The target is the DUF411 domain-containing protein from Burkholderiales, possibly one domain of it: MLRVGRAMAAGGVAWGLGAWPGWVGAQQRPQVEIWKGPSCECCHDWMAHLRRHGLDIGPVHDEGNTEARQRLGIPLRLGSCHTGWVMGYALEGHVPAEDVWRLLRERPDAAGLAVPGMPVGSPGMDGAAYQGRRDPFAVLLVDRQGRTRVWRQVG
The starting binder is a nanobody, with residues numbered sequentially from its first: QVQLVESGGGSVQAGGSLRLSCAASGSSFSRYVVGWYRQAPGKQRELVAAISDSDNTLYADFVKGRFTISRDNAKNTVYLQMNSLKPEDTAVYYCKAQRAHFSSDPEPYDYWGQGTQVTVSS

Every structure described here, and every verdict on binding, is a computed prediction from modeled complexes of the two proteins, not a laboratory measurement.

Is Q98R likely to strengthen binding? No, it probably weakens it, and the predicted loss is large. Gln98 lies in CDR3, where its side chain hydrogen-bonds to the target's Arg107. With Arg98 the model finds no placement it can trust, so there are no new contacts to read. One plausible cost is like charge, since the mutation brings a second arginine towards Arg107. The starting design remains the best design so far.

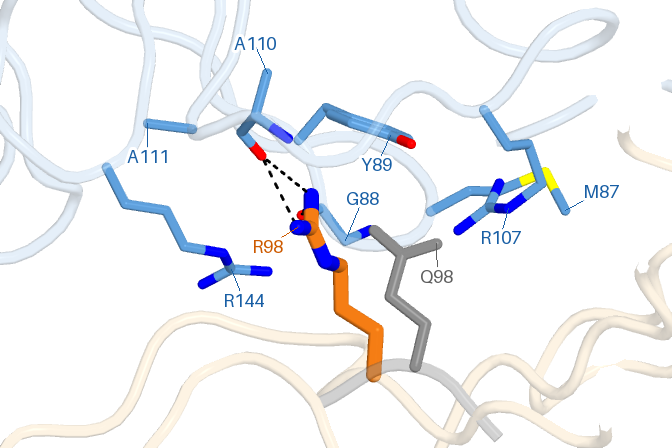
Close-up of Q98R, with the old side chain in gray, the new one in orange and target residues including Gly88, Tyr89 and Arg107 in blue. Here and below, any dashes link polar atoms that lie close in one sampled model; some don't hold up in repeat predictions, and the text doesn't count them.

If F102Y were made, would you call the result a stronger or weaker binder? Weaker, according to the prediction. Phe102, in CDR3, packs against the target's Leu72, Gly73 and Arg144, and Tyr102 keeps only Leu72. Two CDR2 contacts go as well: Asn56 no longer packs on the target's Met87, and Thr57 loses its hydrogen bond to Gln28. The added polar hydroxyl may suit this partly greasy patch less well than plain Phe. The mutation is dropped.

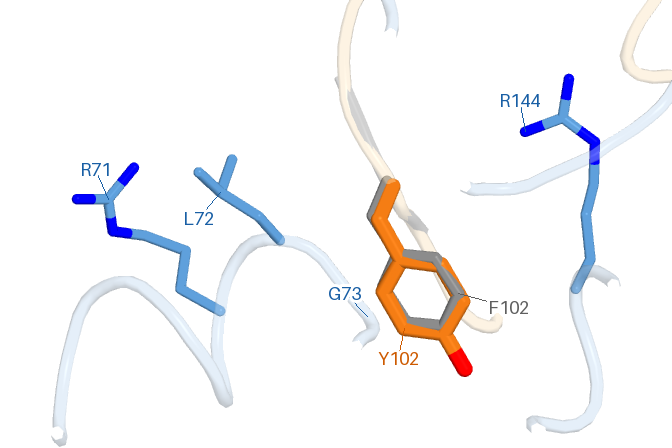
Close-up of F102Y beside the target's Arg71, Leu72, Gly73 and Arg144.

If the binder carried F29I, N56E and Q98L together, would its binding to the target get stronger? No, it is predicted to weaken a great deal. Phe29, in CDR1, has no steady contact to lose. Asn56, in CDR2, packs on the target's Pro30, Gln31 and Met87, and its side chain hydrogen-bonds to the backbone of Gln31. Gln98 still bonds to Arg107, something a leucine side chain cannot do. That loss may contribute, but the modeled complex is too uncertain to show which mutation matters most. None is kept.

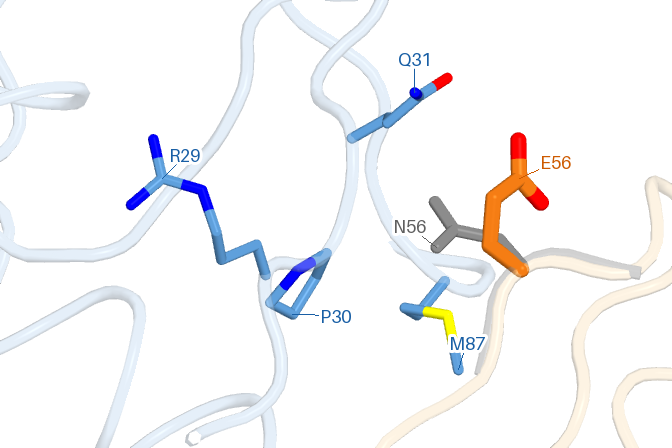
Close-up of N56E, laid onto the earlier design's pose, near the target's Arg29, Pro30, Gln31 and Met87.

Are S52Y, Y59R and F102Y likely to strengthen binding as a set? No, they probably weaken it, again by a wide margin. Ser52 and Tyr59 are both in CDR2, the first packing on the target's Met87 and the second on Gln28. F102Y alone is already predicted to hurt, though less severely than this. Tyr is much bulkier than Ser, so crowding at Met87 is possible, but without a reliable pose the extra damage cannot be divided between positions 52 and 59. The set is discarded.

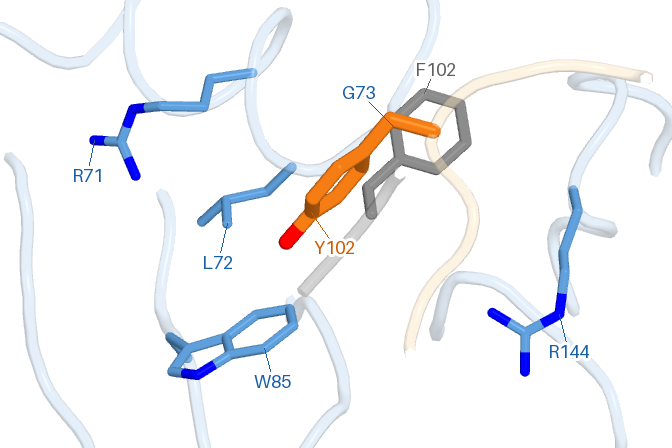
Close-up of F102Y, laid onto the earlier design's pose, near the target's Leu72, Trp85 and Arg144.

If I51L, S52E and D110L were made, would you call the result a stronger or weaker binder? Much weaker, in the model's estimate. Ile51 only grazes the target's Met87, while its CDR2 neighbor Ser52 packs on it. Asp110, in CDR3, sits near the target's Asp109, negative beside negative. Leu110 would remove that clash of charge, yet the trio still fails to give a dependable pose. Glu52 would put a charge next to nonpolar Met87, a possible reason, though not an isolated one. The starting design still stands.

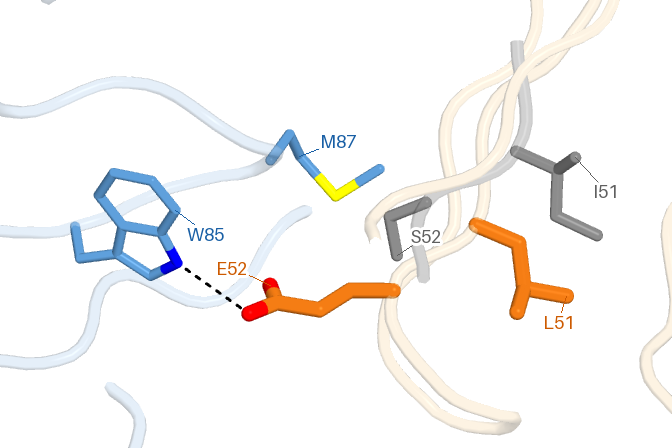
Close-up of I51L and S52E near the target's Trp85 and Met87.

If the binder carried I51V, N56Q and T57Y, would its binding to the target get stronger? Yes, it is predicted to get stronger, and all three mutations are carried forward. Val51 still just grazes the target's Met87. Gln56 keeps the hydrogen bond to the backbone of Gln31 and packs on that residue, giving up Pro30 and Met87. Thr57's hydrogen bond to Gln28 gives way to packing by Tyr57. In CDR3, Phe102 gains Arg71 and loses Arg144. Tyr57's larger aromatic surface may help, but the three mutations are not tested separately.

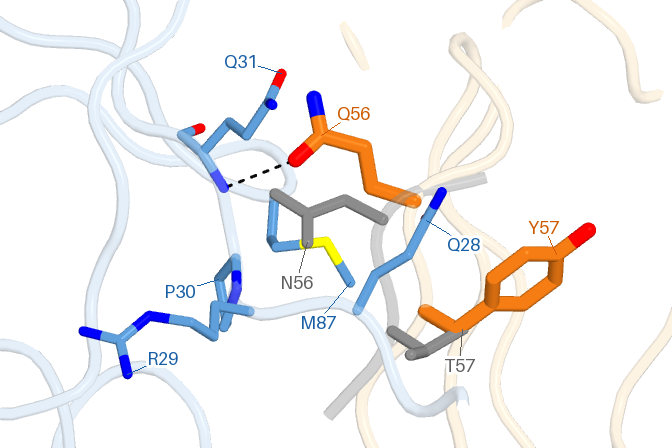
Close-up of N56Q and T57Y near the target's Gln28, Pro30, Gln31 and Met87.

Are Q56E, L58I and Q98G likely to strengthen binding in this improved design? No, they probably weaken it severely. Gln56 holds the backbone of the target's Gln31. Leu58, also in CDR2, packs on Met87, Trp101 and Leu104. Gln98 now hydrogen-bonds to Arg107 and to the backbone of Gly88, and packs on Tyr89. Glycine has no side chain to replace any of this, which probably costs something, but the model gives no trustworthy pose for judging the three apart. They are all dropped.

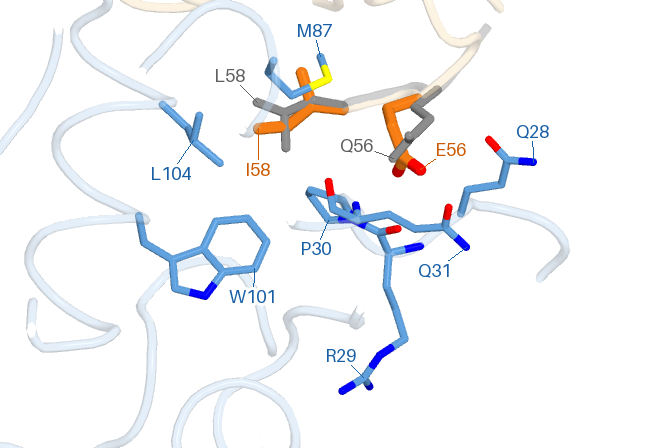
Close-up of Q56E and L58I, laid onto the earlier design's pose, near the target's Gln31, Met87, Trp101 and Leu104.

If Q56I, L58M and Y59N were made, would you call the result a stronger or weaker binder? Far weaker, by prediction. Before the change, Gln56 bonds to the backbone of the target's Gln31, Leu58 packs on Met87, Trp101 and Leu104, and Tyr59 packs on Gln27. Ile56 cannot make a side-chain hydrogen bond, so that anchor would go. Whether this drives the result is unclear, because the pose is unreliable and three neighbors change at once. The best design so far is unchanged.

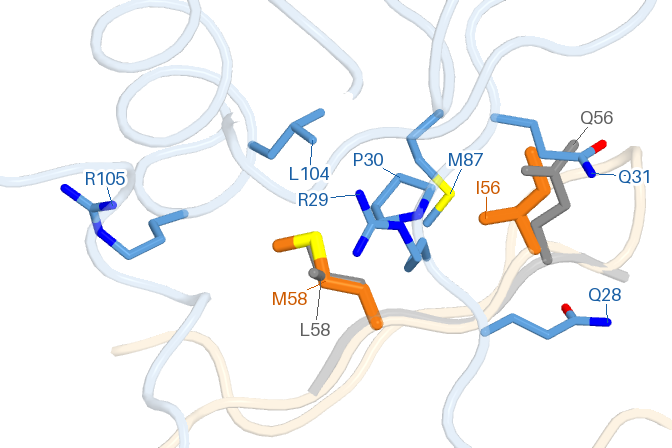
Close-up of Q56I and L58M, laid onto the earlier design's pose, near the target's Gln31, Met87 and Leu104.

If the binder carried Y57W, L58I and F102L, would its binding to the target get stronger? No, it is expected to weaken instead. Trp57 still packs on the target's Gln28. Ile58 keeps Met87 and Leu104 but loses Trp101, and Leu102 keeps Arg71 and Leu72 but loses Gly73. The pose shifts, and Tyr59 lets go of Gln27. The thinner contacts at 58 and 102 fit the result, though neither mutation is tested alone. The set is not kept.

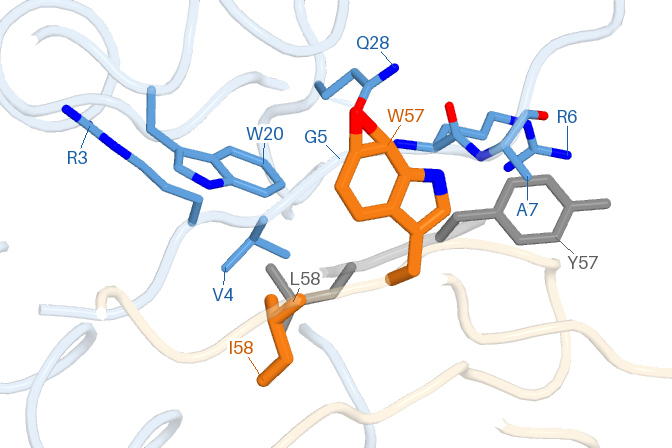
Close-up of Y57W and L58I, with target residues including Arg3, Trp20 and Gln28.

Is D110T likely to strengthen binding? Yes, likely, and here a single mutation earns the predicted gain. Asp110 sits close to the target's Asp109, and Thr110 merely grazes it. Removing the like charge is the simplest explanation. As the pose shifts, Gln98 gains hydrogen bonds to Tyr89 and to the backbone of Pro108, and Lys96 is no longer crowded by the like charge of Arg107. Tyr59 loses Gln27, and Phe102 loses Arg71. D110T joins the best design so far.

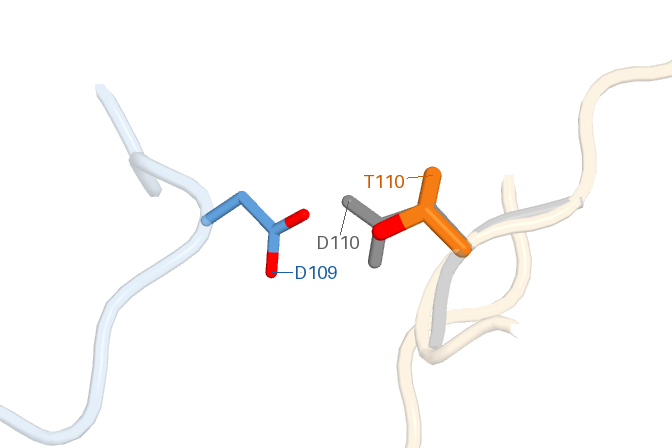
Close-up of D110T beside the target's Asp109, with the old binder laid onto the new pose.

If L58E, Y59K and Y109Q were made, would you call the result a stronger or weaker binder? Weaker, and by a large predicted margin. Leu58 packs on the target's Met87, Trp101 and Leu104, while Tyr59 currently has no steady contact. Tyr109, in CDR3, packs on Arg144. A charged Glu58 is a poor match for that mostly nonpolar pocket, which may be much of the trouble, but the complex is not modeled with confidence and the mutations come together. All are rejected.

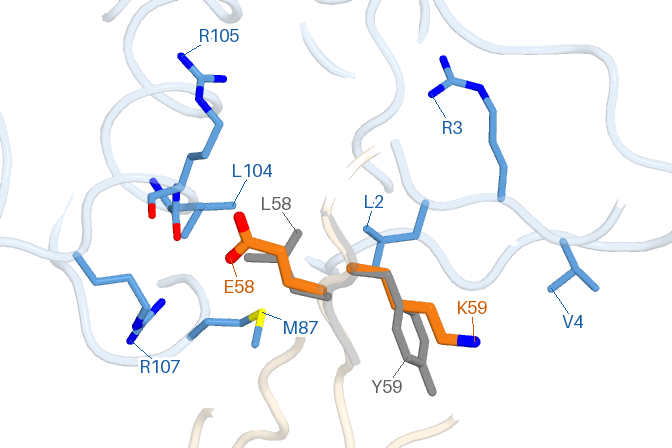
Close-up of L58E and Y59K, laid onto the earlier design's pose, near target residues including Met87, Leu104 and Arg105.

If the binder carried Q98R, now in this changed background, would its binding to the target get stronger? No, it is predicted to weaken, though less drastically than in the starting design. Gln98 bonds to the target's Tyr89 and Arg107 and to the backbone of Pro108. Arg98 bonds to the backbones of Gly88 and Ala110 and to Tyr89, which it also packs on. Those are good contacts, but Arg98 also lies near Arg107, and the repulsion may outweigh them. Gln98 stays.

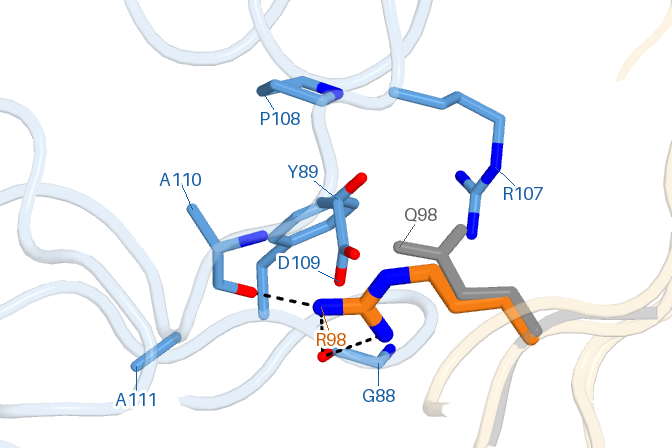
Close-up of Q98R near the target's Gly88, Tyr89, Arg107 and Ala110.

Are Q98R, H101Y and F102P likely to strengthen binding together? Yes, likely, and all three are carried forward. Arg98 again bonds to the backbones of the target's Gly88 and Ala110 and packs on Tyr89, still near Arg107. His101 packs on Trp85, whereas Tyr101 packs on both Leu72 and Trp85 and hydrogen-bonds to Trp85. Pro102 keeps Leu72 but gives up Gly73 and Arg144. Since Q98R alone is predicted to hurt, the gain depends on its companions. Tyr101's added contacts are a likely source, but H101Y and F102P are not separated.

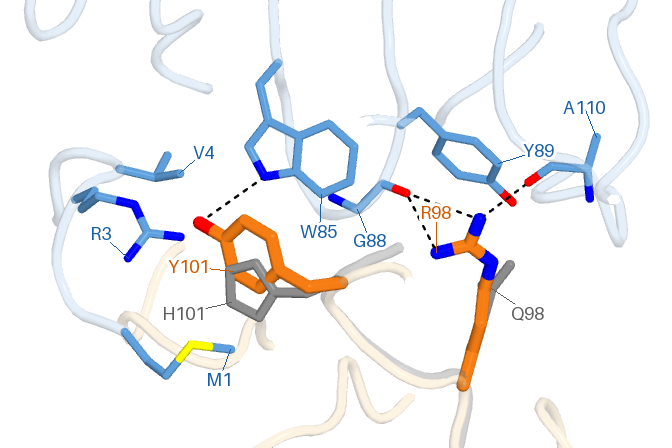
Close-up of Q98R and H101Y near the target's Trp85, Gly88, Tyr89 and Ala110, with the old binder laid onto the new pose.

If Y57T, R99L and S103D were made, would you call the result a stronger or weaker binder? Much weaker, the prediction says. Tyr57 packs on the target's Gln28, and Thr57 barely reaches it. In CDR3, Arg99 has no steady contact and Leu99 only skims Arg144, while position 103 touches nothing steadily before or after. The pose shifts, and Leu58 loses Met87. Less aromatic surface at 57 may matter, but these changes look too modest to explain so large a drop. The set is dropped.

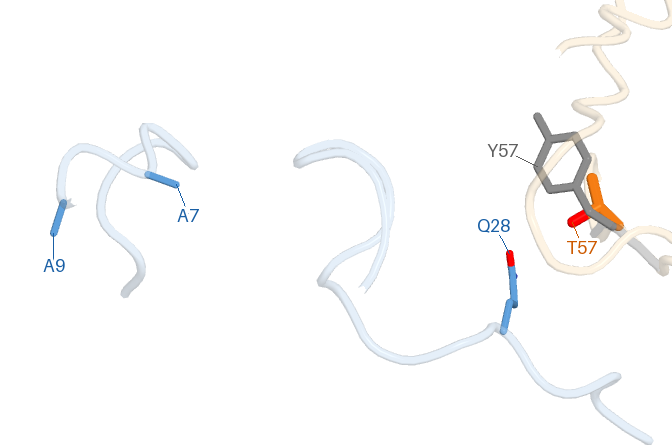
Close-up of Y57T near the target's Ala7, Ala9 and Gln28.

If the binder carried D55S, L58S and R98K, would its binding to the target get stronger? No, it is predicted to weaken sharply. Asp55, in CDR2, has no steady contact. Leu58 packs on the target's Met87 and Leu104, and Arg98 holds the backbones of Gly88 and Ala110 and packs on Tyr89. Ser58 is small and polar, so it would probably fill that greasy spot poorly. No reliable pose emerges to show how much each mutation costs, and none is kept.

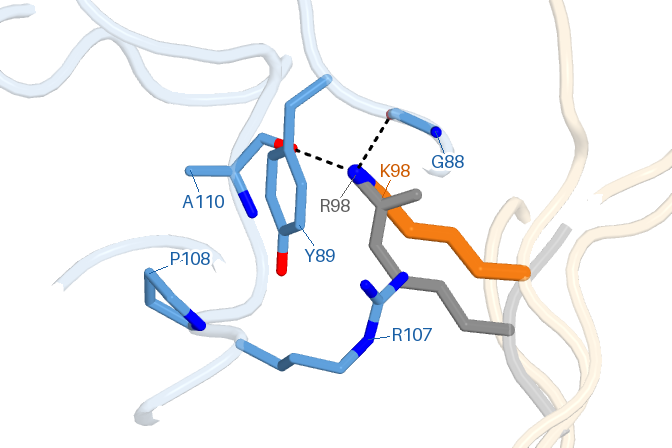
Close-up of R98K near the target's Gly88, Tyr89, Arg107 and Ala110.

Are S54L, L58V and Y59T likely to strengthen binding? No, the prediction is roughly neutral. Leu54 brushes the target's Gln28, where Ser54 had no steady contact. Val58 keeps both Met87 and Leu104, perhaps because it is still nonpolar. Tyr59 grazes Trp23, Val24 and Gln28, while Thr59 grazes Arg105. The pose shifts: Tyr57 gains a backbone-to-backbone hydrogen bond with Gln28, and Tyr101 loses Leu72. Gains and losses appear to balance, and the best design so far stays as it is.

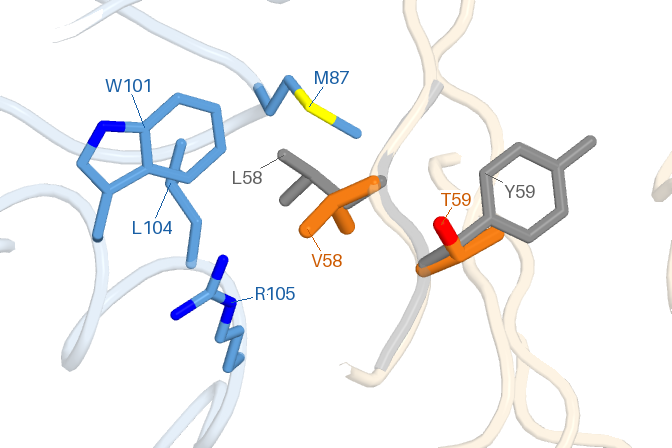
Close-up of L58V and Y59T near the target's Met87, Trp101, Leu104 and Arg105, with the old binder laid onto the new pose.

The overall best is therefore the design that gained Q98R, H101Y and F102P, on top of I51V, N56Q, T57Y and D110T. It is predicted to bind far better than the starting nanobody, with a confidently modeled interface: QVQLVESGGGSVQAGGSLRLSCAASGSSFSRYVVGWYRQAPGKQRELVAAVSDSDQYLYADFVKGRFTISRDNAKNTVYLQMNSLKPEDTAVYYCKARRAYPSSDPEPYTYWGQGTQVTVSS

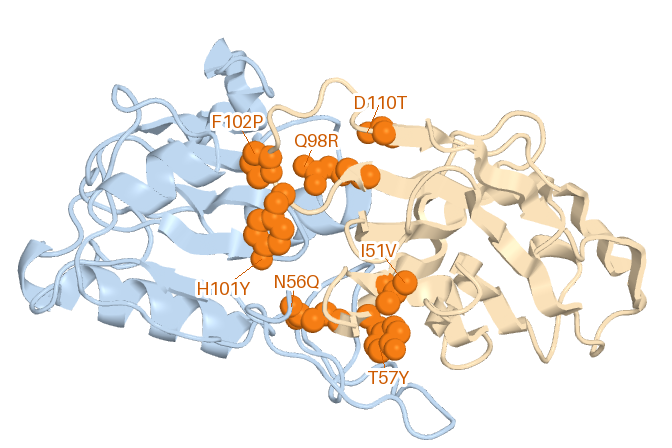
The whole final complex, with the target in pale blue, the binder in pale orange and the side chains that differ from the start as orange spheres.

What, then, does this target want from a binder? The predictions favor a nonpolar side chain at 58, against the target's Met87 and Leu104. Leu serves well and Val holds level within its set, while sets bringing Glu or Ser fail. At 56 they favor an uncharged amide that can bond to the backbone of Gln31, and at 57 an aromatic ring over Gln28, though both arrive in one winning set. Position 110 gives the clearest lesson: avoid a negative charge beside Asp109. Position 98 should reach the backbones of Gly88 and Ala110, but Arg pays off only alongside the changes at 101 and 102, since it also faces Arg107. Tyr at 101 looks useful against Leu72 and Trp85. At 102, Tyr in place of Phe is unfavorable by itself, and Pro works in company with Tyr101. Ser52 on Met87 and Tyr109 on Arg144 are best left alone, as the sets that change them all lose, though neither is tested singly.